The target is a bacterial DUF1569 domain-containing protein.

Target sequence: MRESVFDDGVREGIQRRIARLGPDAQRQFGRMDARQMVCHLADQLRVALGEIAAQPMPGPWMMRHTPVKQFVIDVMPWPKGRVQGPPEAFTTVPAEWARDVATLRDLLERFASHAGDHRWAPHPIFGEMTGPLWGRLTRRHFDHHLKQFGV

Starting binder sequence: MLTKKQEKKLGKILAKMLLAAIEITEKIEDGSLEGDDPDESLLSPENKKKYKKAKKKYFKFIDEYFEEQKQ

Computed backbone of the complex, before any changes:
């Protein structure tokens, strides 16, 4: 039972963590500031929703296939400050904090409303994705970056 | 970007980790695993040893890759 953002309780917990985040929050690892991180999470959701087309990235072919794909998403520890995402998920530039946070919160809810969809955007590293895989990956991604800022 | 050689090396490391972590993976697939991160204590003593060894190689690979990218 790997937690997913499609679980209402899990998502409510994430929303409460976002609510504790301030624009001047101190990062604990990595290079982004809090404003950039909020925009990055929003862009990753847009990639997952198919609103941003991300190009395939090189990687071991087995990462696109069962069982390695699920293992990497669900089991492997994520290196702090060493995770490389697709450049398309770093597109949006920070503007106004309250608006950027509201956009992120709305995007997360809109993403979750797609939980029952039959088709999903591919991931640039993992290739073909299911809803459940996207939901669990997104939870780990949010958790990683929220922890990056102590929330 | 990973070279073809680096892709092959990473694939071998991932395969070793996967095989050593089979008890965790099975619990995730059947929905019995709880919490945010997999608990290595779920592994048999033999598989825990193999998993920790492969995990060390994984983080070493990651560190070396990112140091090369700074060049």
């Amino acid at each position: 039972m790997r937690e997913s953002v499609f679980d209402d309780g899990v998502r409510e917990g994430i929303q409460r963590r976002i609510a504790r985040l301030g624009p001047d929050a101190q990062r604990q690892f990595g290079r982004m500031d809090a404003r950039q991180m909020v925009c990055h999470l929003a862009d990753q959701l847009r990639v997952a929703l198919g609103e941003i087309a991300a190009q395939p990235m090189p990687g071991p072919w087995m990462m696109r296939h069962t069982p390695v794909k699920q293992f990497v998403i669900d089991v492997m520890p994520w290196p702090k400050g060493r995770v490389q995402g697709p450049p398309e998920a770093f597109t949006t530039v920070p503007a106004e904090w309250a608006r950027d946070v509201a956009t992120l919160r709305d995007l997360l809810e809109r993403f979750a409303s797609h939980a029952g969809d039959h088709r999903w955007a591919p991931h640039p590293i993992f290739g073909e994705m299911t809803g459940p895989l996207w939901g669990r990956l997104t939870r780990r991604h949010f958790d990683h970056h929220l922890k990056q800022f102590g929330v | 970007m990973l070279t073809k050689k680096q892709e092959k090396k990473l694939g071998k490391i991932l395969a070793k980790m996967l095989l050593a972590a089979i008890e965790i993976t099975e619990k995730i697939e059947d929905g019995s695993l709880e919490g945010d991160d997999p608990d290595e204590s779920l592994l048999s003593p033999e598989n825990k040893k193999k998993y920790k060894k492969a995990k060390k190689k994984y983080f070493k690979f990651i560190d070396e890759y990112f140091e090369e990218q700074k060049q």

All structures and binding effects described here are computed, not measured.

The D36N variant is predicted to bind more tightly than the starting design. In the binder's loop, D36 forms a salt bridge with target R139 but lies near the acidic E3 and D143. Neutral N36 gives up the bridge and hydrogen-bonds to the side chain and backbone of E3, which may relieve repulsion in this pose. The variant becomes the running best.

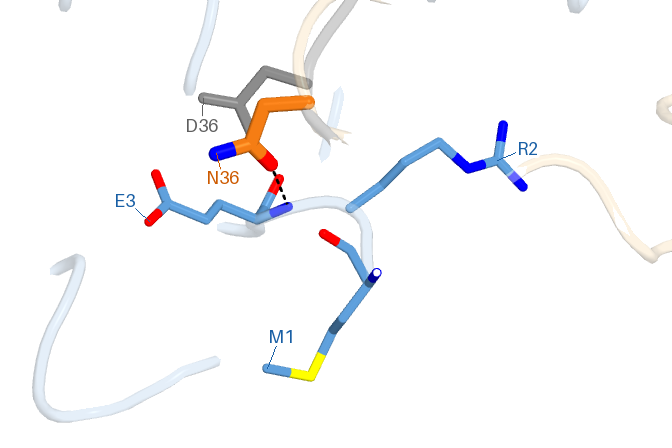
D36N near target M1, R2 and E3, with the old side chain (gray) overlaid on the pose of the new one (orange) and target residues in blue. Only one of the repeated predictions is pictured each time, with dashes for its possible hydrogen bonds; the text follows the consensus of the predictions, so the two can differ.

The model suggests that M1Y/P38V/F59V/D63W leaves affinity far lower than before, with no reliable pose. The replacements alter binder M1 against target M57, P58 and P87, P38 near D74 and V75, and F59 against P77 and P79, and remove the D63 salt bridge to target R82. None can be blamed individually, and all are dropped.

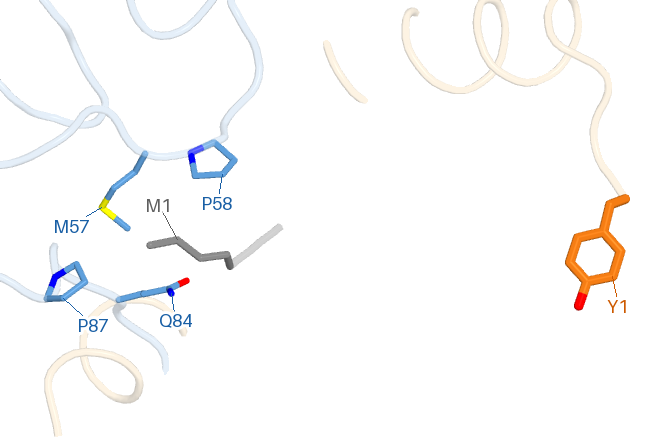
M1Y overlaid on the earlier pose, with target M57, P58, Q84 and P87.

After E29Y, the binder is expected to match the running best in affinity. This first-helix position already touches target P67, and the tyrosine also reaches T66. The added contact appears to matter little, and E29 stays.

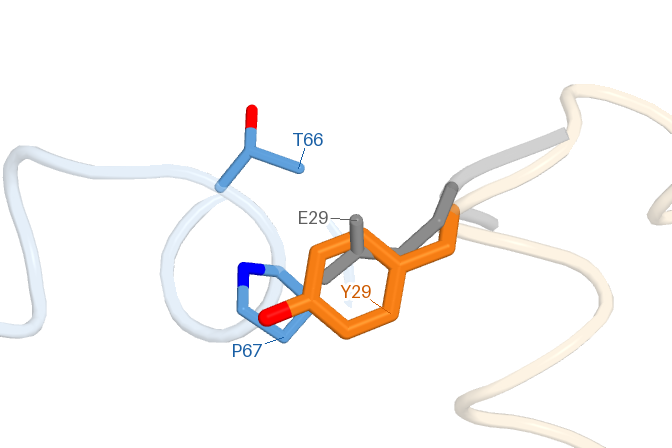
E29Y with target T66 and P67.

The I28Q variant is predicted to bind far less tightly than the running best, and no dependable pose emerges. In the first helix, I28 rests against target P67, Q70 and F71. A polar amide is probably a poor substitute on this largely nonpolar surface, so I28 is retained.

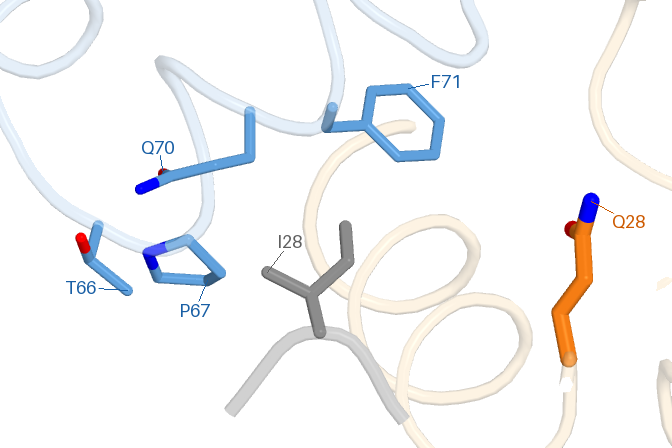
I28Q overlaid on the earlier pose, with target T66, P67, Q70 and F71.

The model suggests that A15S leaves affinity about where it was. Both small side chains only graze target M62 from the first helix, so the hydroxyl seems to have little to gain or disturb. A15 stays.

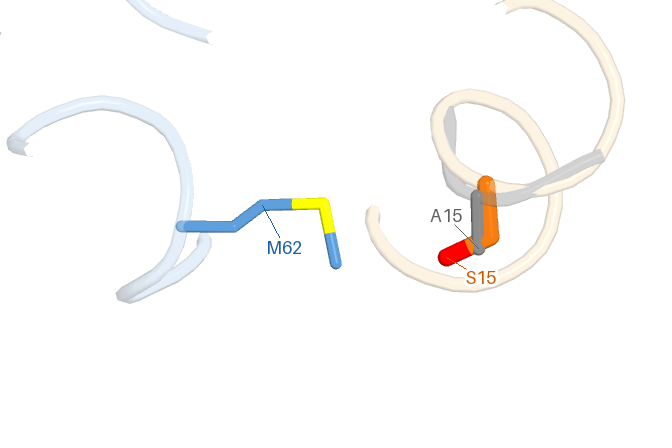
A15S with target M62.

After L33I, the binder shows a large predicted loss in affinity. Loop residue L33 brushes target R2 and V75, whereas isoleucine brushes target M1. These marginal contacts do not explain the loss, although branching next to the backbone could strain the loop. The replacement is dropped.

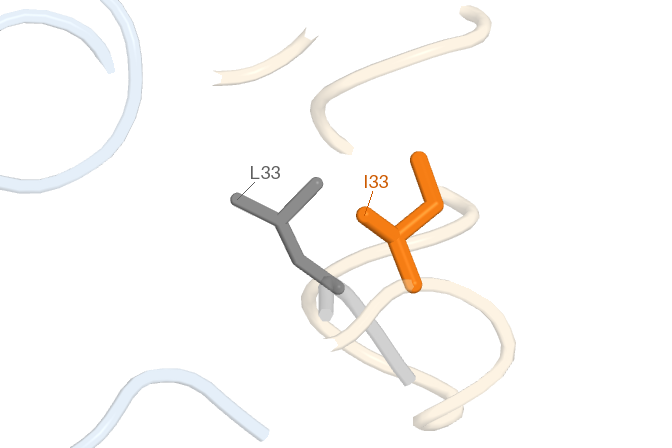
L33I with the old binder overlaid on the new pose and no target residue close enough to draw.

The L18A variant is predicted to bind more tightly than the running best. L18 lies against target V68 and F71, and the smaller alanine keeps both and adds P67. Further along the first helix, I22, T25 and I28 gain contacts with target P67, Q70 and D74, respectively, while binder M1 loses its hold. Removing bulk plausibly lets the helix settle closer to the target. L18A joins D36N in the running best.

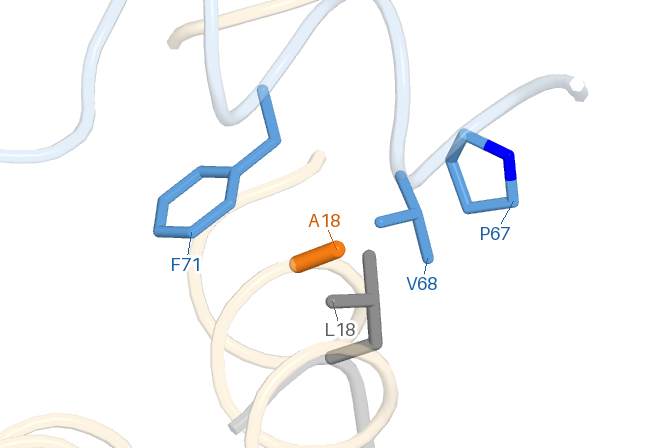
L18A with target P67, V68 and F71.

The model suggests that M1K leaves affinity essentially unchanged. Neither methionine nor lysine at the binder's N-terminus makes a lasting contact in this pose, and M1 stays.

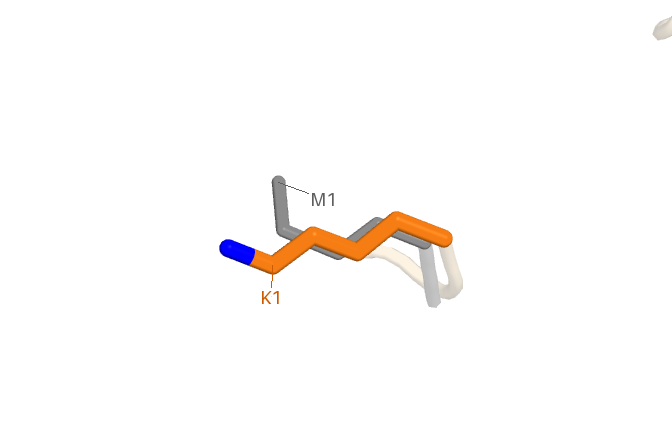
M1K, with no target residue close enough to draw.

After P38V, computed affinity is on a par with the running best. The loop proline skims target D74, while valine sits against R2 and V75. The neighboring binder D37 loses its salt bridge to R2, perhaps offsetting the added packing. P38 is retained.

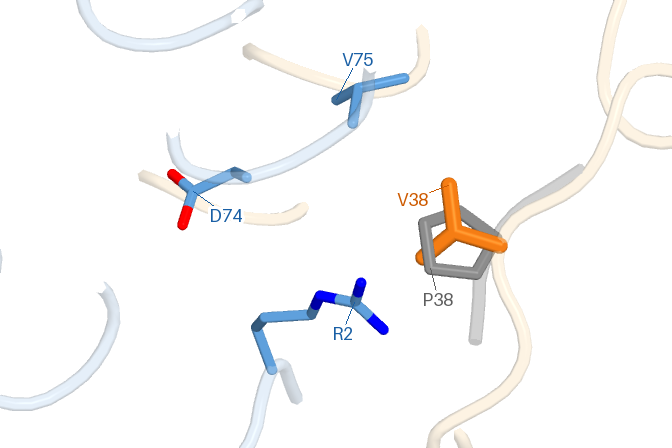
P38V with target R2, D74 and V75.

The F66Y variant is predicted to bind about as tightly as the running best. Either ring, late in the second helix, lies against target R82, and the hydroxyl finds no new partner. The replacement is not adopted here.

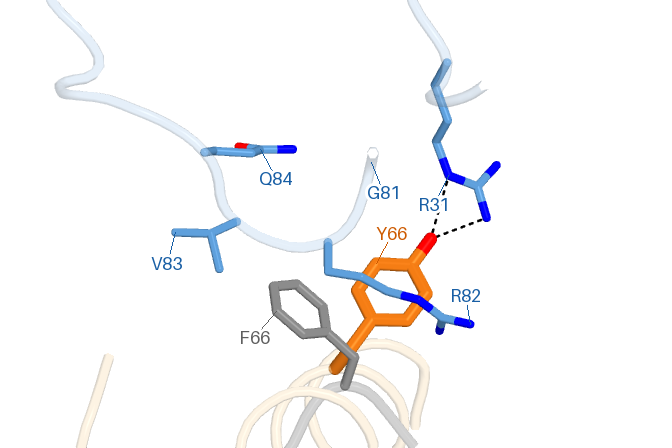
F66Y with target R31, G81, R82, V83 and Q84.

The model suggests that G11Y leaves affinity far lower than before. G11, in the first helix, lies just within reach of target P60 and M62. Tyrosine contacts P60 and M63, but the pose shifts, and binder E7, L10 and L14 lose their contacts with target G59, P60 and M63, respectively. The ring probably wedges this stretch of helix away. G11 stays.

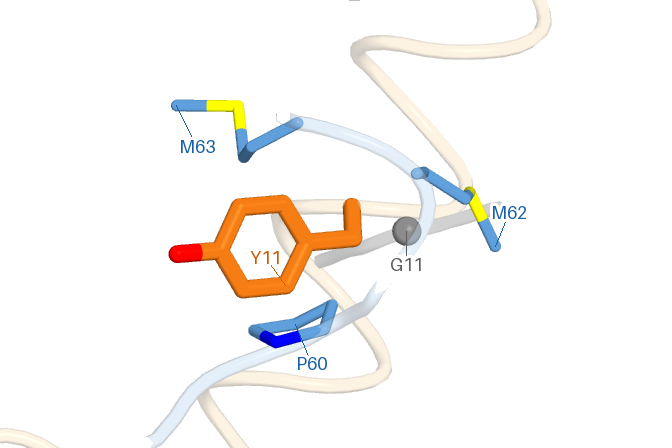
G11Y with target P60, M62 and M63.

After A21S, the binder is expected to show about the same affinity. A21, in the first helix, sits against target F71, whereas serine touches F71 and V75 only lightly. A small polar group appears tolerable but offers no advantage, and A21 stays.

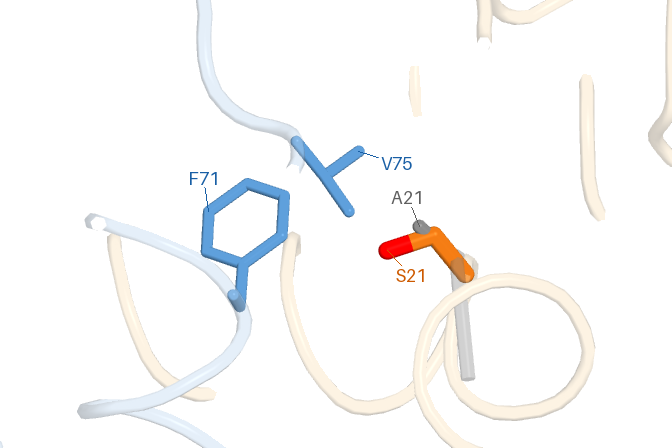
A21S with target F71 and V75.

The Y51Q variant is predicted to bind far less tightly than the running best. From the second helix, Y51 sets its ring against target F71, which glutamine scarcely reaches. Binder T25 and I28 also lose contacts with target Q70 and R136. The aromatic pairing likely helps seat the binder, and Y51 is retained.

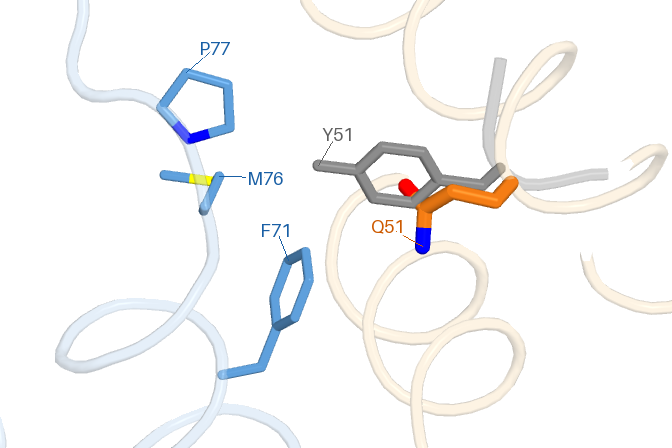
Y51Q with target F71, M76 and P77.

The model suggests that F59Y leaves affinity roughly where it was. F59, in the second helix, covers target P77 and P79, while tyrosine only grazes P77. A hydrogen bond gained between binder E7 and the target G59 backbone may compensate. F59 stays.

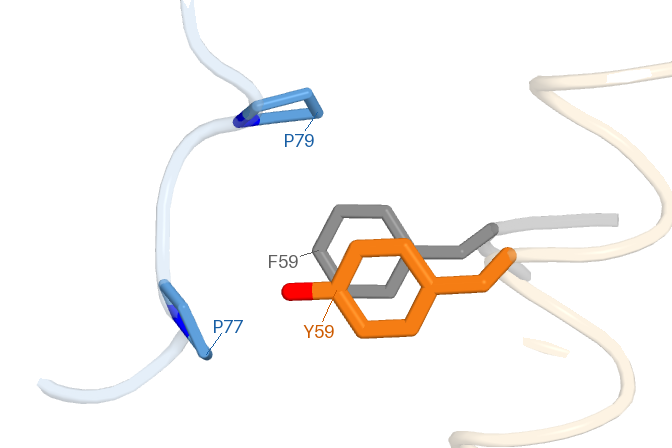
F59Y with target P77 and P79.

After E26K/I28V/N36D/F66Y, the binder shows a predicted gain in affinity over the running best. In the first helix, position 26 makes no lasting contact with either charge, and V28 keeps target D74 but lacks the isoleucine's contact with R136. The restored D36 loses the asparagine's backbone hydrogen bond to target R2 and has no stable partner, so the earlier benefit of D36N may depend on context. Y66 stays against target R82, and binder P38 now meets V75. The contacts do not explain the gain, and no single replacement can be credited. All four are carried forward.

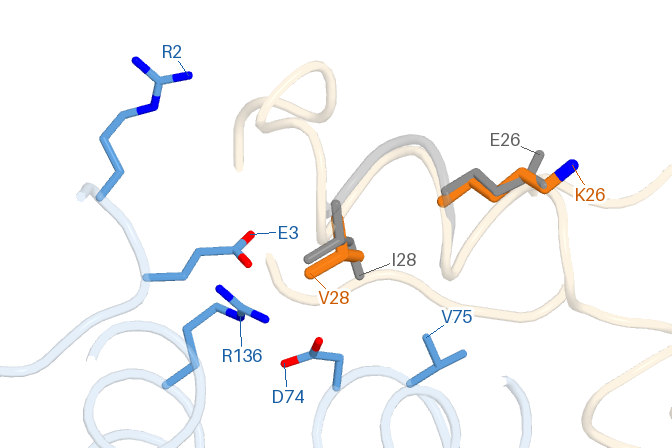
I28V and E26K with target R2, E3, D74, V75 and R136.

The E7I/M17F/V28D/P38M variant is predicted to bind less tightly than the running best. I7 extends the glutamate's contact with target G59 to P58 and P60, F17 keeps F71 and M76, and M38 keeps V75. D28 loses the contact with target D74, possibly through charge repulsion. The pose shifts, separating binder L14 from target M76 and binder A18 from target P67. The cause cannot be isolated, and the set is dropped.

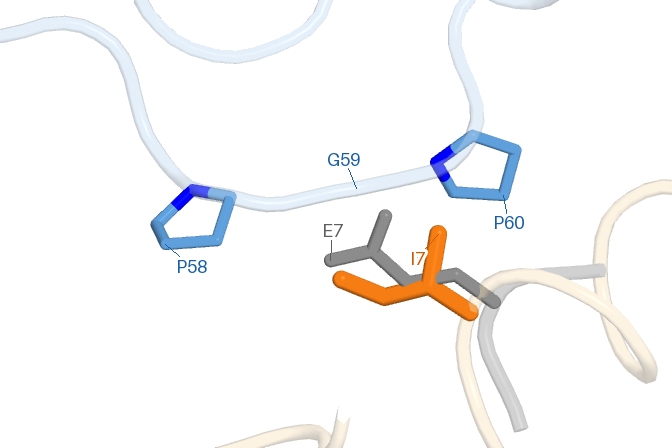
E7I with target P58, G59 and P60.

The model suggests that L33F leaves affinity about level. Leucine only brushes target R2, and phenylalanine makes no lasting contact. Bulk alone is therefore unlikely to explain the earlier result with isoleucine. L33 stays.

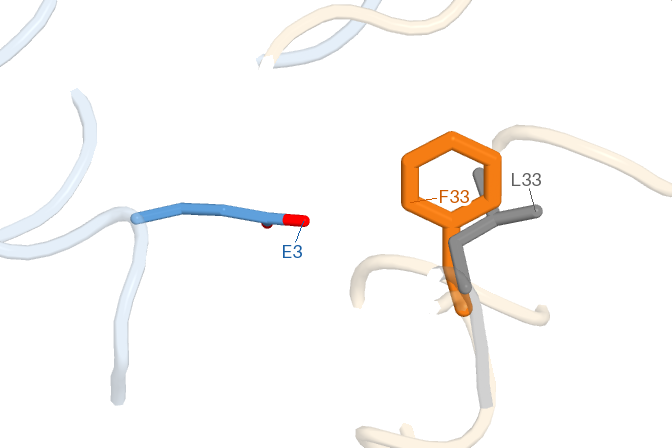
L33F with target E3.

After Y66F, computed affinity again matches the running best. Both rings rest on target R82, and together with the earlier F66Y variant this indicates that the hydroxyl is dispensable. Y66 stays.

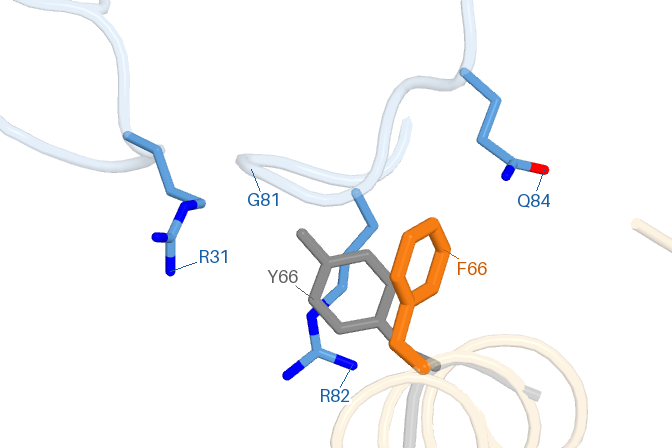
Y66F with target R31, G81, R82 and Q84.

The best design overall carries L18A/E26K/I28V/F66Y, with position 36 back at its original aspartate. It has a confidently modelled interface and is predicted to bind far more tightly than the starting design.

Final binder sequence: MLTKKQEKKLGKILAKMALAAIEITKKVEDGSLEGDDPDESLLSPENKKKYKKAKKKYFKFIDEYYEEQKQ

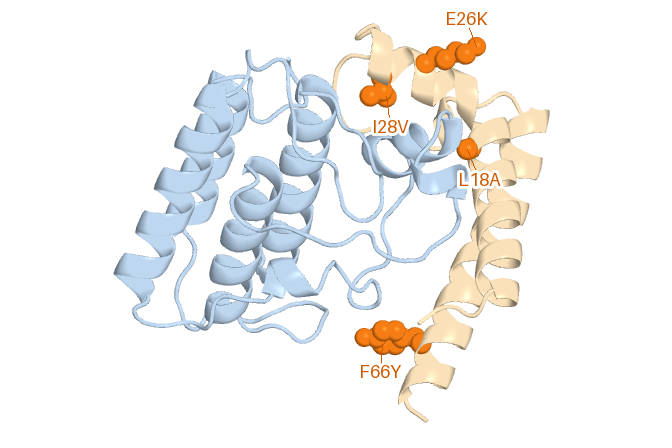
The final complex, with the target in pale blue, the binder in pale orange and the side chains that differ from the start as orange spheres.

The predictions favor a binder that fits closely over the target's nonpolar surface around P67, V68, F71, V75 and M76. Target F71 is central, meeting binder M17, A18, A21 and Y51. An aromatic ring is favored over glutamine at binder position 51, alanine over leucine at 18, and glycine over tyrosine at 11, leaving L10 and L14 seated on target P60 and M63. Position 28 appears to suit a branched aliphatic side chain, isoleucine or valine.

Along the second helix, Y58, F59 and I62 cover target M76, P77 and P79, while target R82 takes a salt bridge from D63 and either phenylalanine or tyrosine at 66. Binder D37 also pairs with target R139. These contacts appear in the final model, but their individual necessity is untested. The predictions argue against bulk where the first helix runs close to the target, glutamine in place of the packing residues at 28 and 51, and isoleucine at 33. Extra contacts at the margins, as at binder positions 29 and 38, bring no clear computed benefit.